The target is the DNA-entry nuclease from Pseudomonadota.

Target sequence: MLSNPAPEPPPVEIEISRSRFPESATHIEEAQQAGKPSVLTIDRANAPANRRAALRGTPTQPGLDRDEYPGAMFNEGGKGASVKAINPSDNRGSGACMSSQCGGLPDGSKVHVKVTD

Starting nanobody, numbered sequentially: QVQLVESGGGLVQAGDSLRLSCAASGRTFDVLYLGWFRQAPGKERERVASIMVDGDSTDYADSVKGRFTISRDNAKRTLYLQMNTLKPEDTAVYYCAAFGEDDSEYWGQGTQVTVSS

Backbone model:
């Protein structure tokens, strides 16, 4: 009797709305065009270390947040992530939007991040 | 820390309606997205509905669109899920979740909804 390992599930689709989060959406597109991956692996356990590594050497600017792509909650984030200063409300909202779409998925789960509308 | 407590679950018949509530307390200033999730026995937890705290923008899973409505009362720090036209496949433990800055997420302990045919 042949037994096959269970196929890896397809990545869960994560959508970031251009109309809701224009600066975050633009940064995602720029980073992906520049070669950052669009399929990411959830790694909440490493998020604080990833955030520190991604932002090392990039000072804050008054009135702006340092947006990361890939984000710190992903294994592909951290050192080498794309960092761009954007509007704080946009950055924080898009981050929470993304983490809410990852809600309930265990670490190690694959997601595909795309910009919509 | 944010504390979330769900209520309103129970046993109902197919076609019935049920309204879930989620009381939030603690440091709710950092919460940017709220959502309802559910987990049926033997299945992964899935997102049912979410609402962006700023602007009340909503999103729904396809399986519940048109039947369920997420809403909130900011003054009472309460999130709601109105579930109409319930089906046996809606049987699950329903969780309230909150998502904030820096990849923060908070979960309630869940409330059981059972829909008999």
């Amino acid at each position: 009797m042949l037994s096959n390992p269970a196929p890896e599930p397809p990545p869960v689709e994560i959508e970031i709305s251009r109309s809701r989060f224009p600066e975050s959406a633009t940064h995602i597109e720029e980073a992906q065009q520049a070669g950052k991956p669009s399929v990411l692996t959830i790694d909440r356990a490493n998020a604080p270390a990833n955030r520190r590594a991604a932002l090392r050497g990039t000072p804050t600017q008054p009135g702006l947040d340092r947006d990361e792509y890939p984000g710190a909650m992903f294994n592909e984030g951290g050192k080498g992530a794309s960092v761009k200063a954007i509007n704080p409300s946009d950055n924080r909202g898009s981050g929470a939007c993304m983490s809410s779409q990852c809600g309930g998925l265990p670490d190690g789960s694959k997601v595909h991040v795309k910009v919509t509308d | 820390q944010v504390q979330l407590v769900e209520s309103g679950g129970g046993l109902v018949q197919a076609g019935d309606s049920l309204r879930l509530s989620c009381a939030a307390s603690g440091r709710t200033f950092d919460v940017l997205y709220l959502g309802w999730f559910r987990q049926a026995p033997g299945k992964e937890r899935e997102r049912v509905a979410s609402i962006m705290v700023d602007g009340d923008s909503t999103d729904y899973a396809d399986s519940v669109k048109g039947r369920f409505t997420i809403s909130r009362d900011n003054a009472k720090r309460t999130l709601y899920l109105q579930m109409n036209t319930l089906k046996p496949e809606d049987t699950a433990v329903y969780y309230c979740a909150a998502f904030g800055e820096d990849d923060s997420e908070y979960w309630g302990q869940g409330t059981q909804v059972t829909v008999s045919s």

All structures and binding effects described here were predicted by computation, not measured.

## Mutant 1: Y33V/E105L

The binder's Y33, in CDR1, hydrogen-bonded to target R20 and lay against F21, A96, C97 and S100. E105, in CDR3, formed a salt bridge with target R44. Upon Y33V/E105L, the complex was predicted to form far less readily, so the starting design remained the running best.

V33 kept only target A96, C97 and S100, and L105 made no lasting contact. Binder F99 and W107 also lost their hold on the target's G103 loop. The missing salt bridge may have contributed, but neither swap was tested alone.

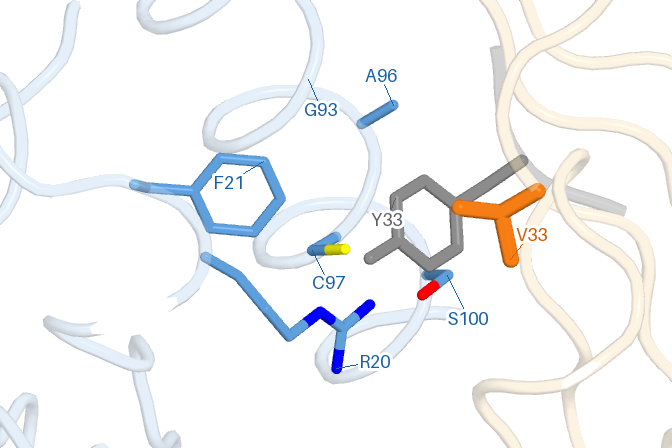
Y33V, with the old side chain in gray, the new one in orange, and target residues including R20, F21, A96, C97 and S100 in blue. Here and below, any dashes link polar atoms that lie close in one sampled model; only those that persist from model to model count as bonds in the text.

## Mutant 2: G100D

G100, in CDR3, only grazed target A96. With G100D, the modelled interaction was strongly disfavoured. No reliable binding arrangement emerged. The loop may need glycine's small size or backbone freedom here.

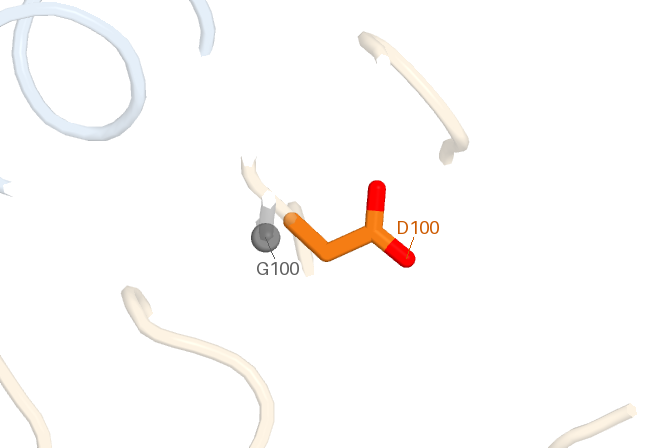
G100D, with no target residue near enough to draw.

## Mutant 3: Y33R/F99I

Binder Y33 reached from target R20 to the helix around A96, while F99, in CDR3, rested on target S99, S100 and G103. The Y33R/F99I mutant was predicted to perform far worse than the running best.

It could not be placed with confidence. An arginine near target R20 might be repelled, and isoleucine might cover less surface than the ring, but these effects could not be separated.

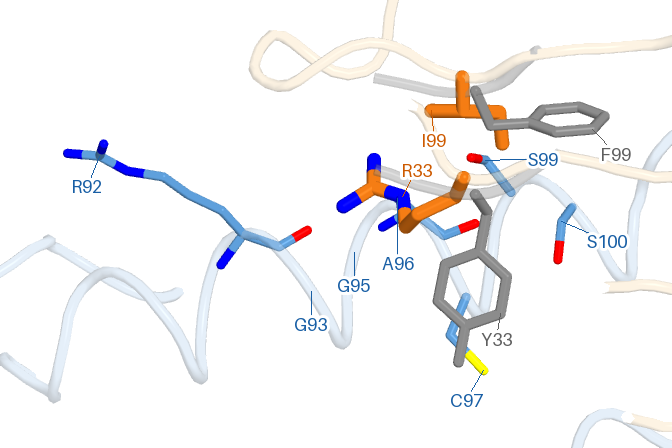
Y33R/F99I laid onto the earlier design's pose, beside target R92, A96, C97, S99 and S100.

## Mutant 4: Y33F/F99N

Y33F removed the hydroxyl from the binder residue that hydrogen-bonded to target R20, and F99N put a small amide where a ring had met target S99, S100 and G103. Together, the swaps sharply reduced predicted affinity.

The binding geometry was left uncertain. Lost ring packing at binder position 99 is a plausible cause, although Y33F may have shared the blame.

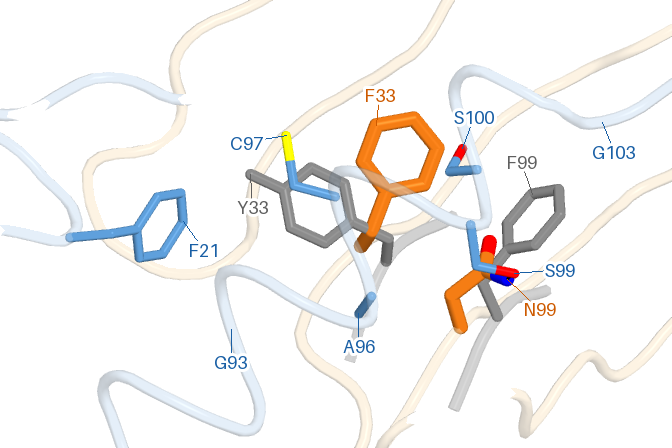
Y33F/F99N with target F21, A96, C97, S99, S100 and G103.

## Mutant 5: E101F

E101, in CDR3, lay against target R92 and formed a salt bridge with it. The E101F mutant was computed to bind far less tightly than the running best.

No dependable pose was found. A ring can stack on arginine, but here it apparently could not stand in for the negative charge.

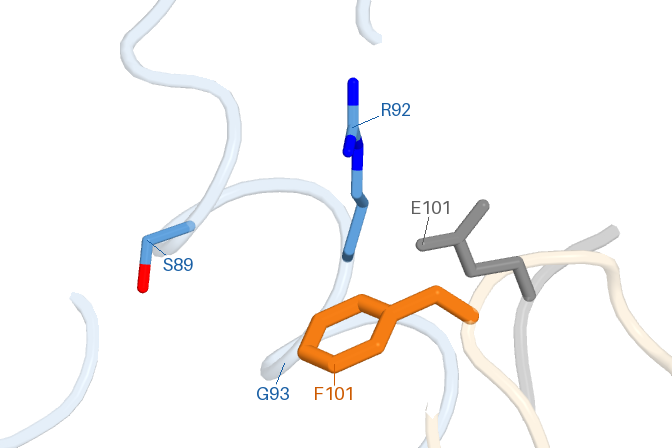
E101F superimposed on the earlier design's pose, near target S89, R92 and G93.

## Mutant 6: F29D

F29, in CDR1, had no persistent contact with the target. Upon F29D, the complex was predicted to form more readily, and this mutant became the running best.

D29 made no stable contact either, so the contacts do not explain the gain. An indirect effect on loop shape or overall charge is possible.

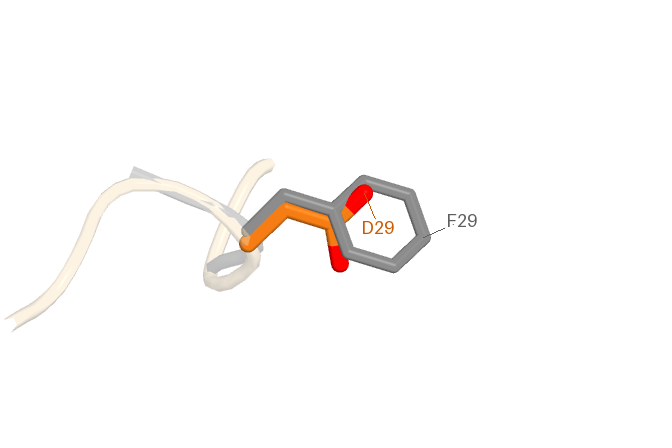
F29D, with no target residue within drawing distance.

## Mutant 7: D103F

The binder's D103, in CDR3, formed a salt bridge with target R51 and touched M73. With D103F, the modelled interaction was essentially unaffected, and the swap was not kept.

F103 settled against target A72 and M73. The R51 bridge disappeared, binder D102 also let go of R51, and Y33 lost its hydrogen bond to target R20. New hydrophobic packing may have offset these losses.

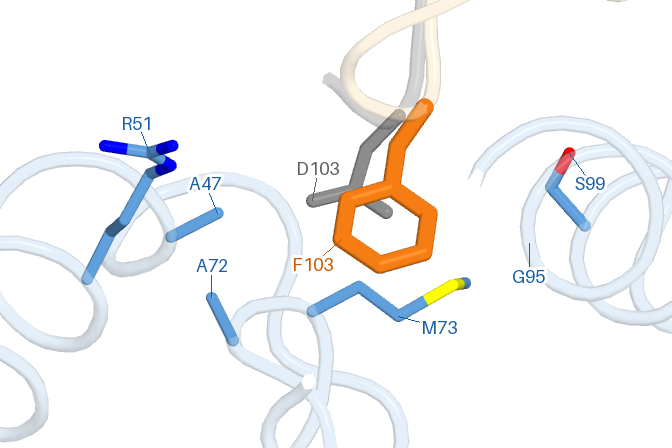
D103F among target A47, R51, A72 and M73.

## Mutant 8: F99L/D102T

In CDR3, F99 covered target S99, S100 and G103, and D102 paired with the positive charge of target R51. The F99L/D102T mutant was predicted to perform much worse than the running best.

Its position on the target was unresolved. Losing the flat ring, the acid or both could have been responsible.

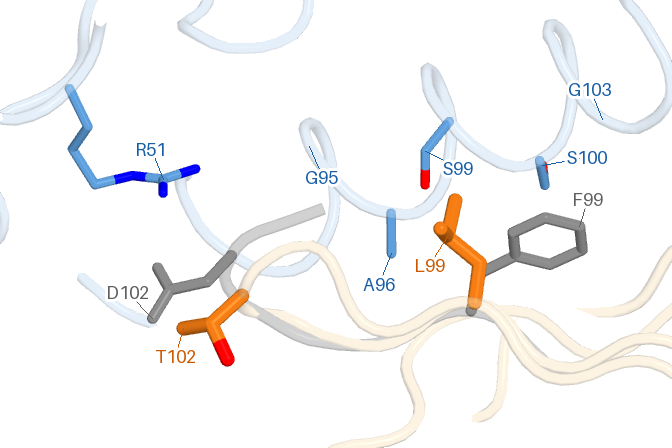
F99L/D102T laid onto the earlier design's pose, with target R51, S99, S100 and G103.

## Mutant 9: S57K/D102Y

S57, in CDR2, hydrogen-bonded to target R20, while binder D102 held its salt bridge to target R51. The S57K/D102Y swaps reduced predicted affinity.

K57 lay against R20, bringing like charges together. Y102 touched R51 without a salt bridge, and binder Y33 slipped off target S100. Repulsion probably contributed, though its share was not isolated.

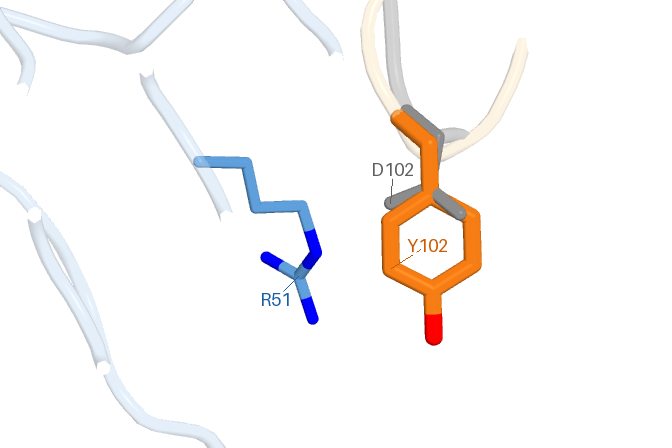
D102Y beside target R51.

## Mutant 10: D103G

D103G removed the binder side chain that met target R51 and M73. This mutant was expected to bind far less tightly than the running best.

It gave no trustworthy pose. Since phenylalanine had been tolerated here, lost charge alone is an unlikely explanation. The position probably needs a side chain to fill space or steady the loop.

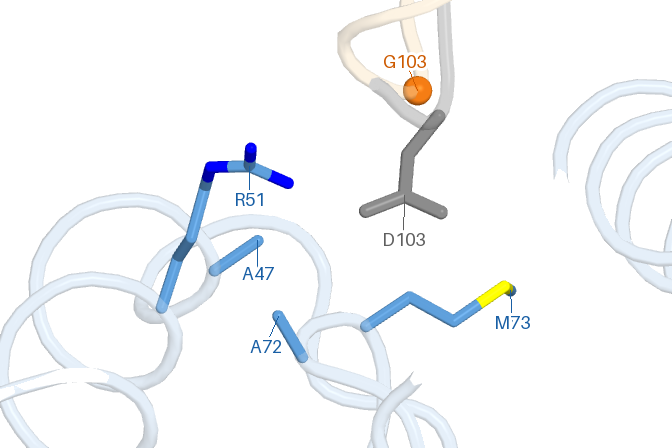
D103G with target A47, R51, A72 and M73.

## Mutant 11: Y33L

In the running best, Y33 hydrogen-bonded to target R20 and rested on A96, C97 and S100. Upon Y33L, the complex was predicted to form more readily, and the swap was carried forward with F29D.

L33 kept the helix contacts without the hydrogen bond. Binder D102 gained a backbone hydrogen bond to target R51, while M52, in CDR2, lost touch with target F21. A smaller aliphatic side chain may sit more comfortably on this helix.

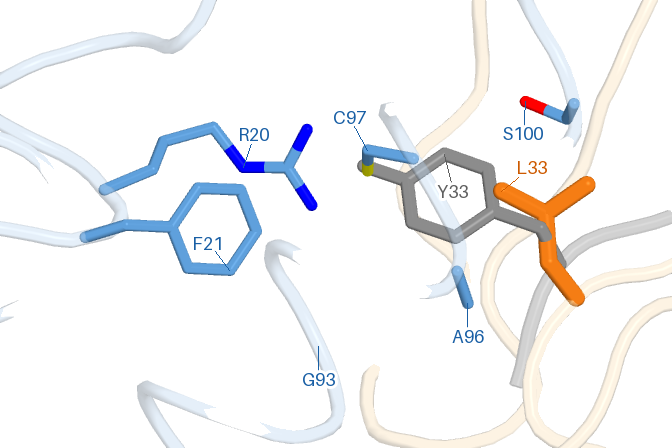
Y33L with target R20, F21, A96, C97 and S100.

## Mutant 12: L32I/L33V

In CDR1, L32 touched target R92 and A96, and L33 touched A96, C97 and S100. With L32I/L33V, the modelled interaction was favoured, and this mutant became the running best.

Both new residues kept the same partners, and binder M52 regained target F21. Beta-branched side chains may fit the helix more snugly, though neither swap can be credited alone. Valine's presence here also suggests that E105L drove the first mutant's decline, although the backgrounds differed.

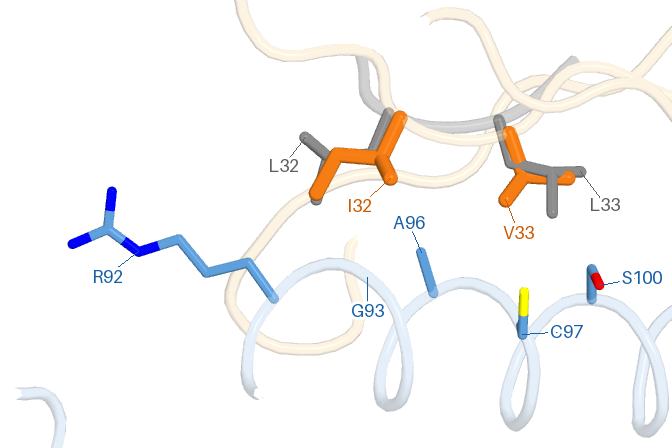
L32I/L33V against target R92, G93, A96, C97 and S100.

## Mutant 13: G100M

Binder G100 still only brushed target A96. The G100M mutant was predicted to perform worse than the running best.

M100 hardly reached A96 either. Binder M52 picked up target R20, but D102 lost its packing and salt bridge with target R51, and D103 left target M73. The added bulk probably distorted CDR3.

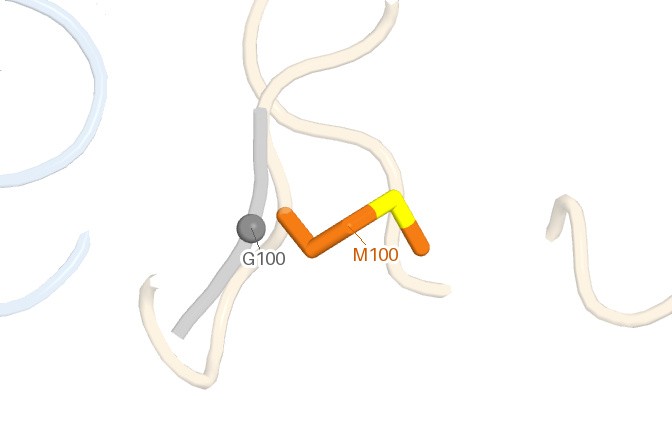
G100M, with no target residue close enough to show.

## Mutant 14: F99L/D103E

Binder F99 sat on target S99, S100 and G103, while binder D103 engaged target R51 and M73. The F99L/D103E swaps greatly reduced predicted affinity.

No convincing pose emerged. The longer acid may have fitted poorly, but every mutant lacking F99 had fared this badly. That points to a need for the ring, although it was never swapped alone.

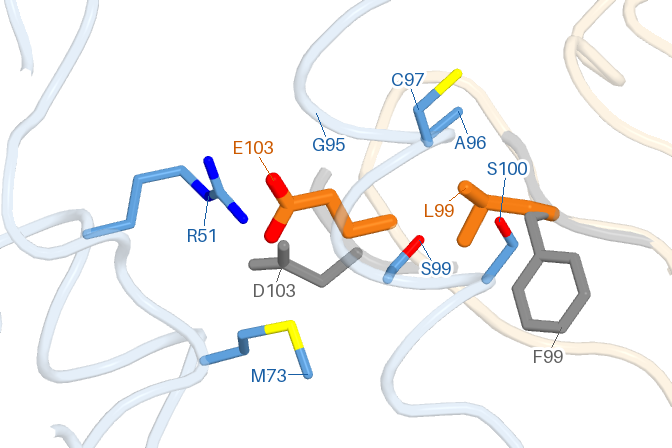
F99L/D103E overlaid on the earlier design's pose, with target R51, M73, S99 and S100.

## Mutant 15: D102E

Binder D102 held target R51 through packing, a salt bridge and a backbone hydrogen bond. The D102E mutant was computed to bind about as tightly as the running best, and was not kept.

E102 retained only the packing, which suggests that staying against R51 mattered more than those particular polar bonds.

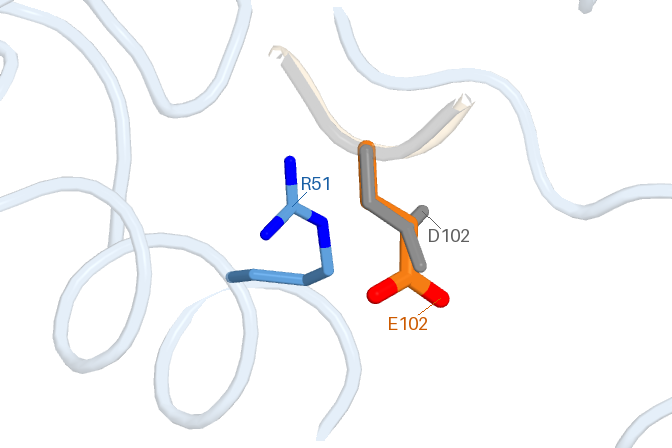
D102E next to target R51.

## Mutant 16: D102P

D102P put a rigid proline in place of the same binder aspartate, the partner of target R51. Upon this swap, the complex was predicted to form less readily.

P102 scarcely met R51, and binder D103 lost target M73. Proline restricts the backbone and lacks an amide hydrogen, so it may have reshaped the loop.

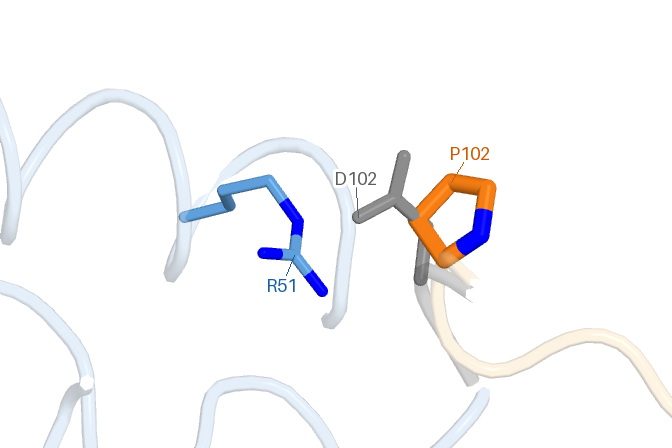
D102P near target R51.

## What the predictions favour

The best design overall was mutant 12, which carried F29D/L32I/Y33V relative to the start. It was predicted to bind far better than the starting nanobody, with a confidently modelled interface.

Final sequence: QVQLVESGGGLVQAGDSLRLSCAASGRTDDVIVLGWFRQAPGKERERVASIMVDGDSTDYADSVKGRFTISRDNAKRTLYLQMNTLKPEDTAVYYCAAFGEDDSEYWGQGTQVTVSS

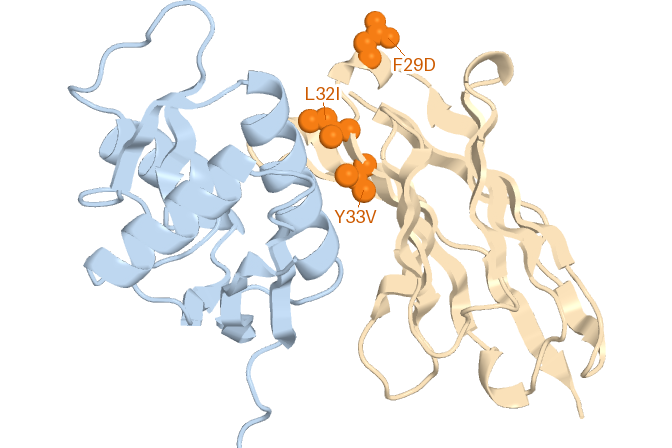
The whole final complex, with the target in pale blue, the binder in pale orange and the side chains changed by F29D/L32I/Y33V as orange spheres.

The predictions favour compact aliphatic residues at binder positions 32 and 33, against the target helix from R92 to S100, and aspartate at position 29, outside the contacts. They support keeping binder F99 on the end of that helix, framework F37, R45 and W107 on target G103 and G104, and M52 and S57 beside target F21 and R20.

In CDR3, they favour glycine at 100 and acids facing the target's arginines: E101 for R92, probably E105 for R44, and D102 and D103 for R51. The R51 site is more forgiving, accepting glutamate at binder position 102 or phenylalanine at 103. The predictions argue against a side chain at 100, proline at 102, glycine at 103 and, less certainly, positive charge near target R20.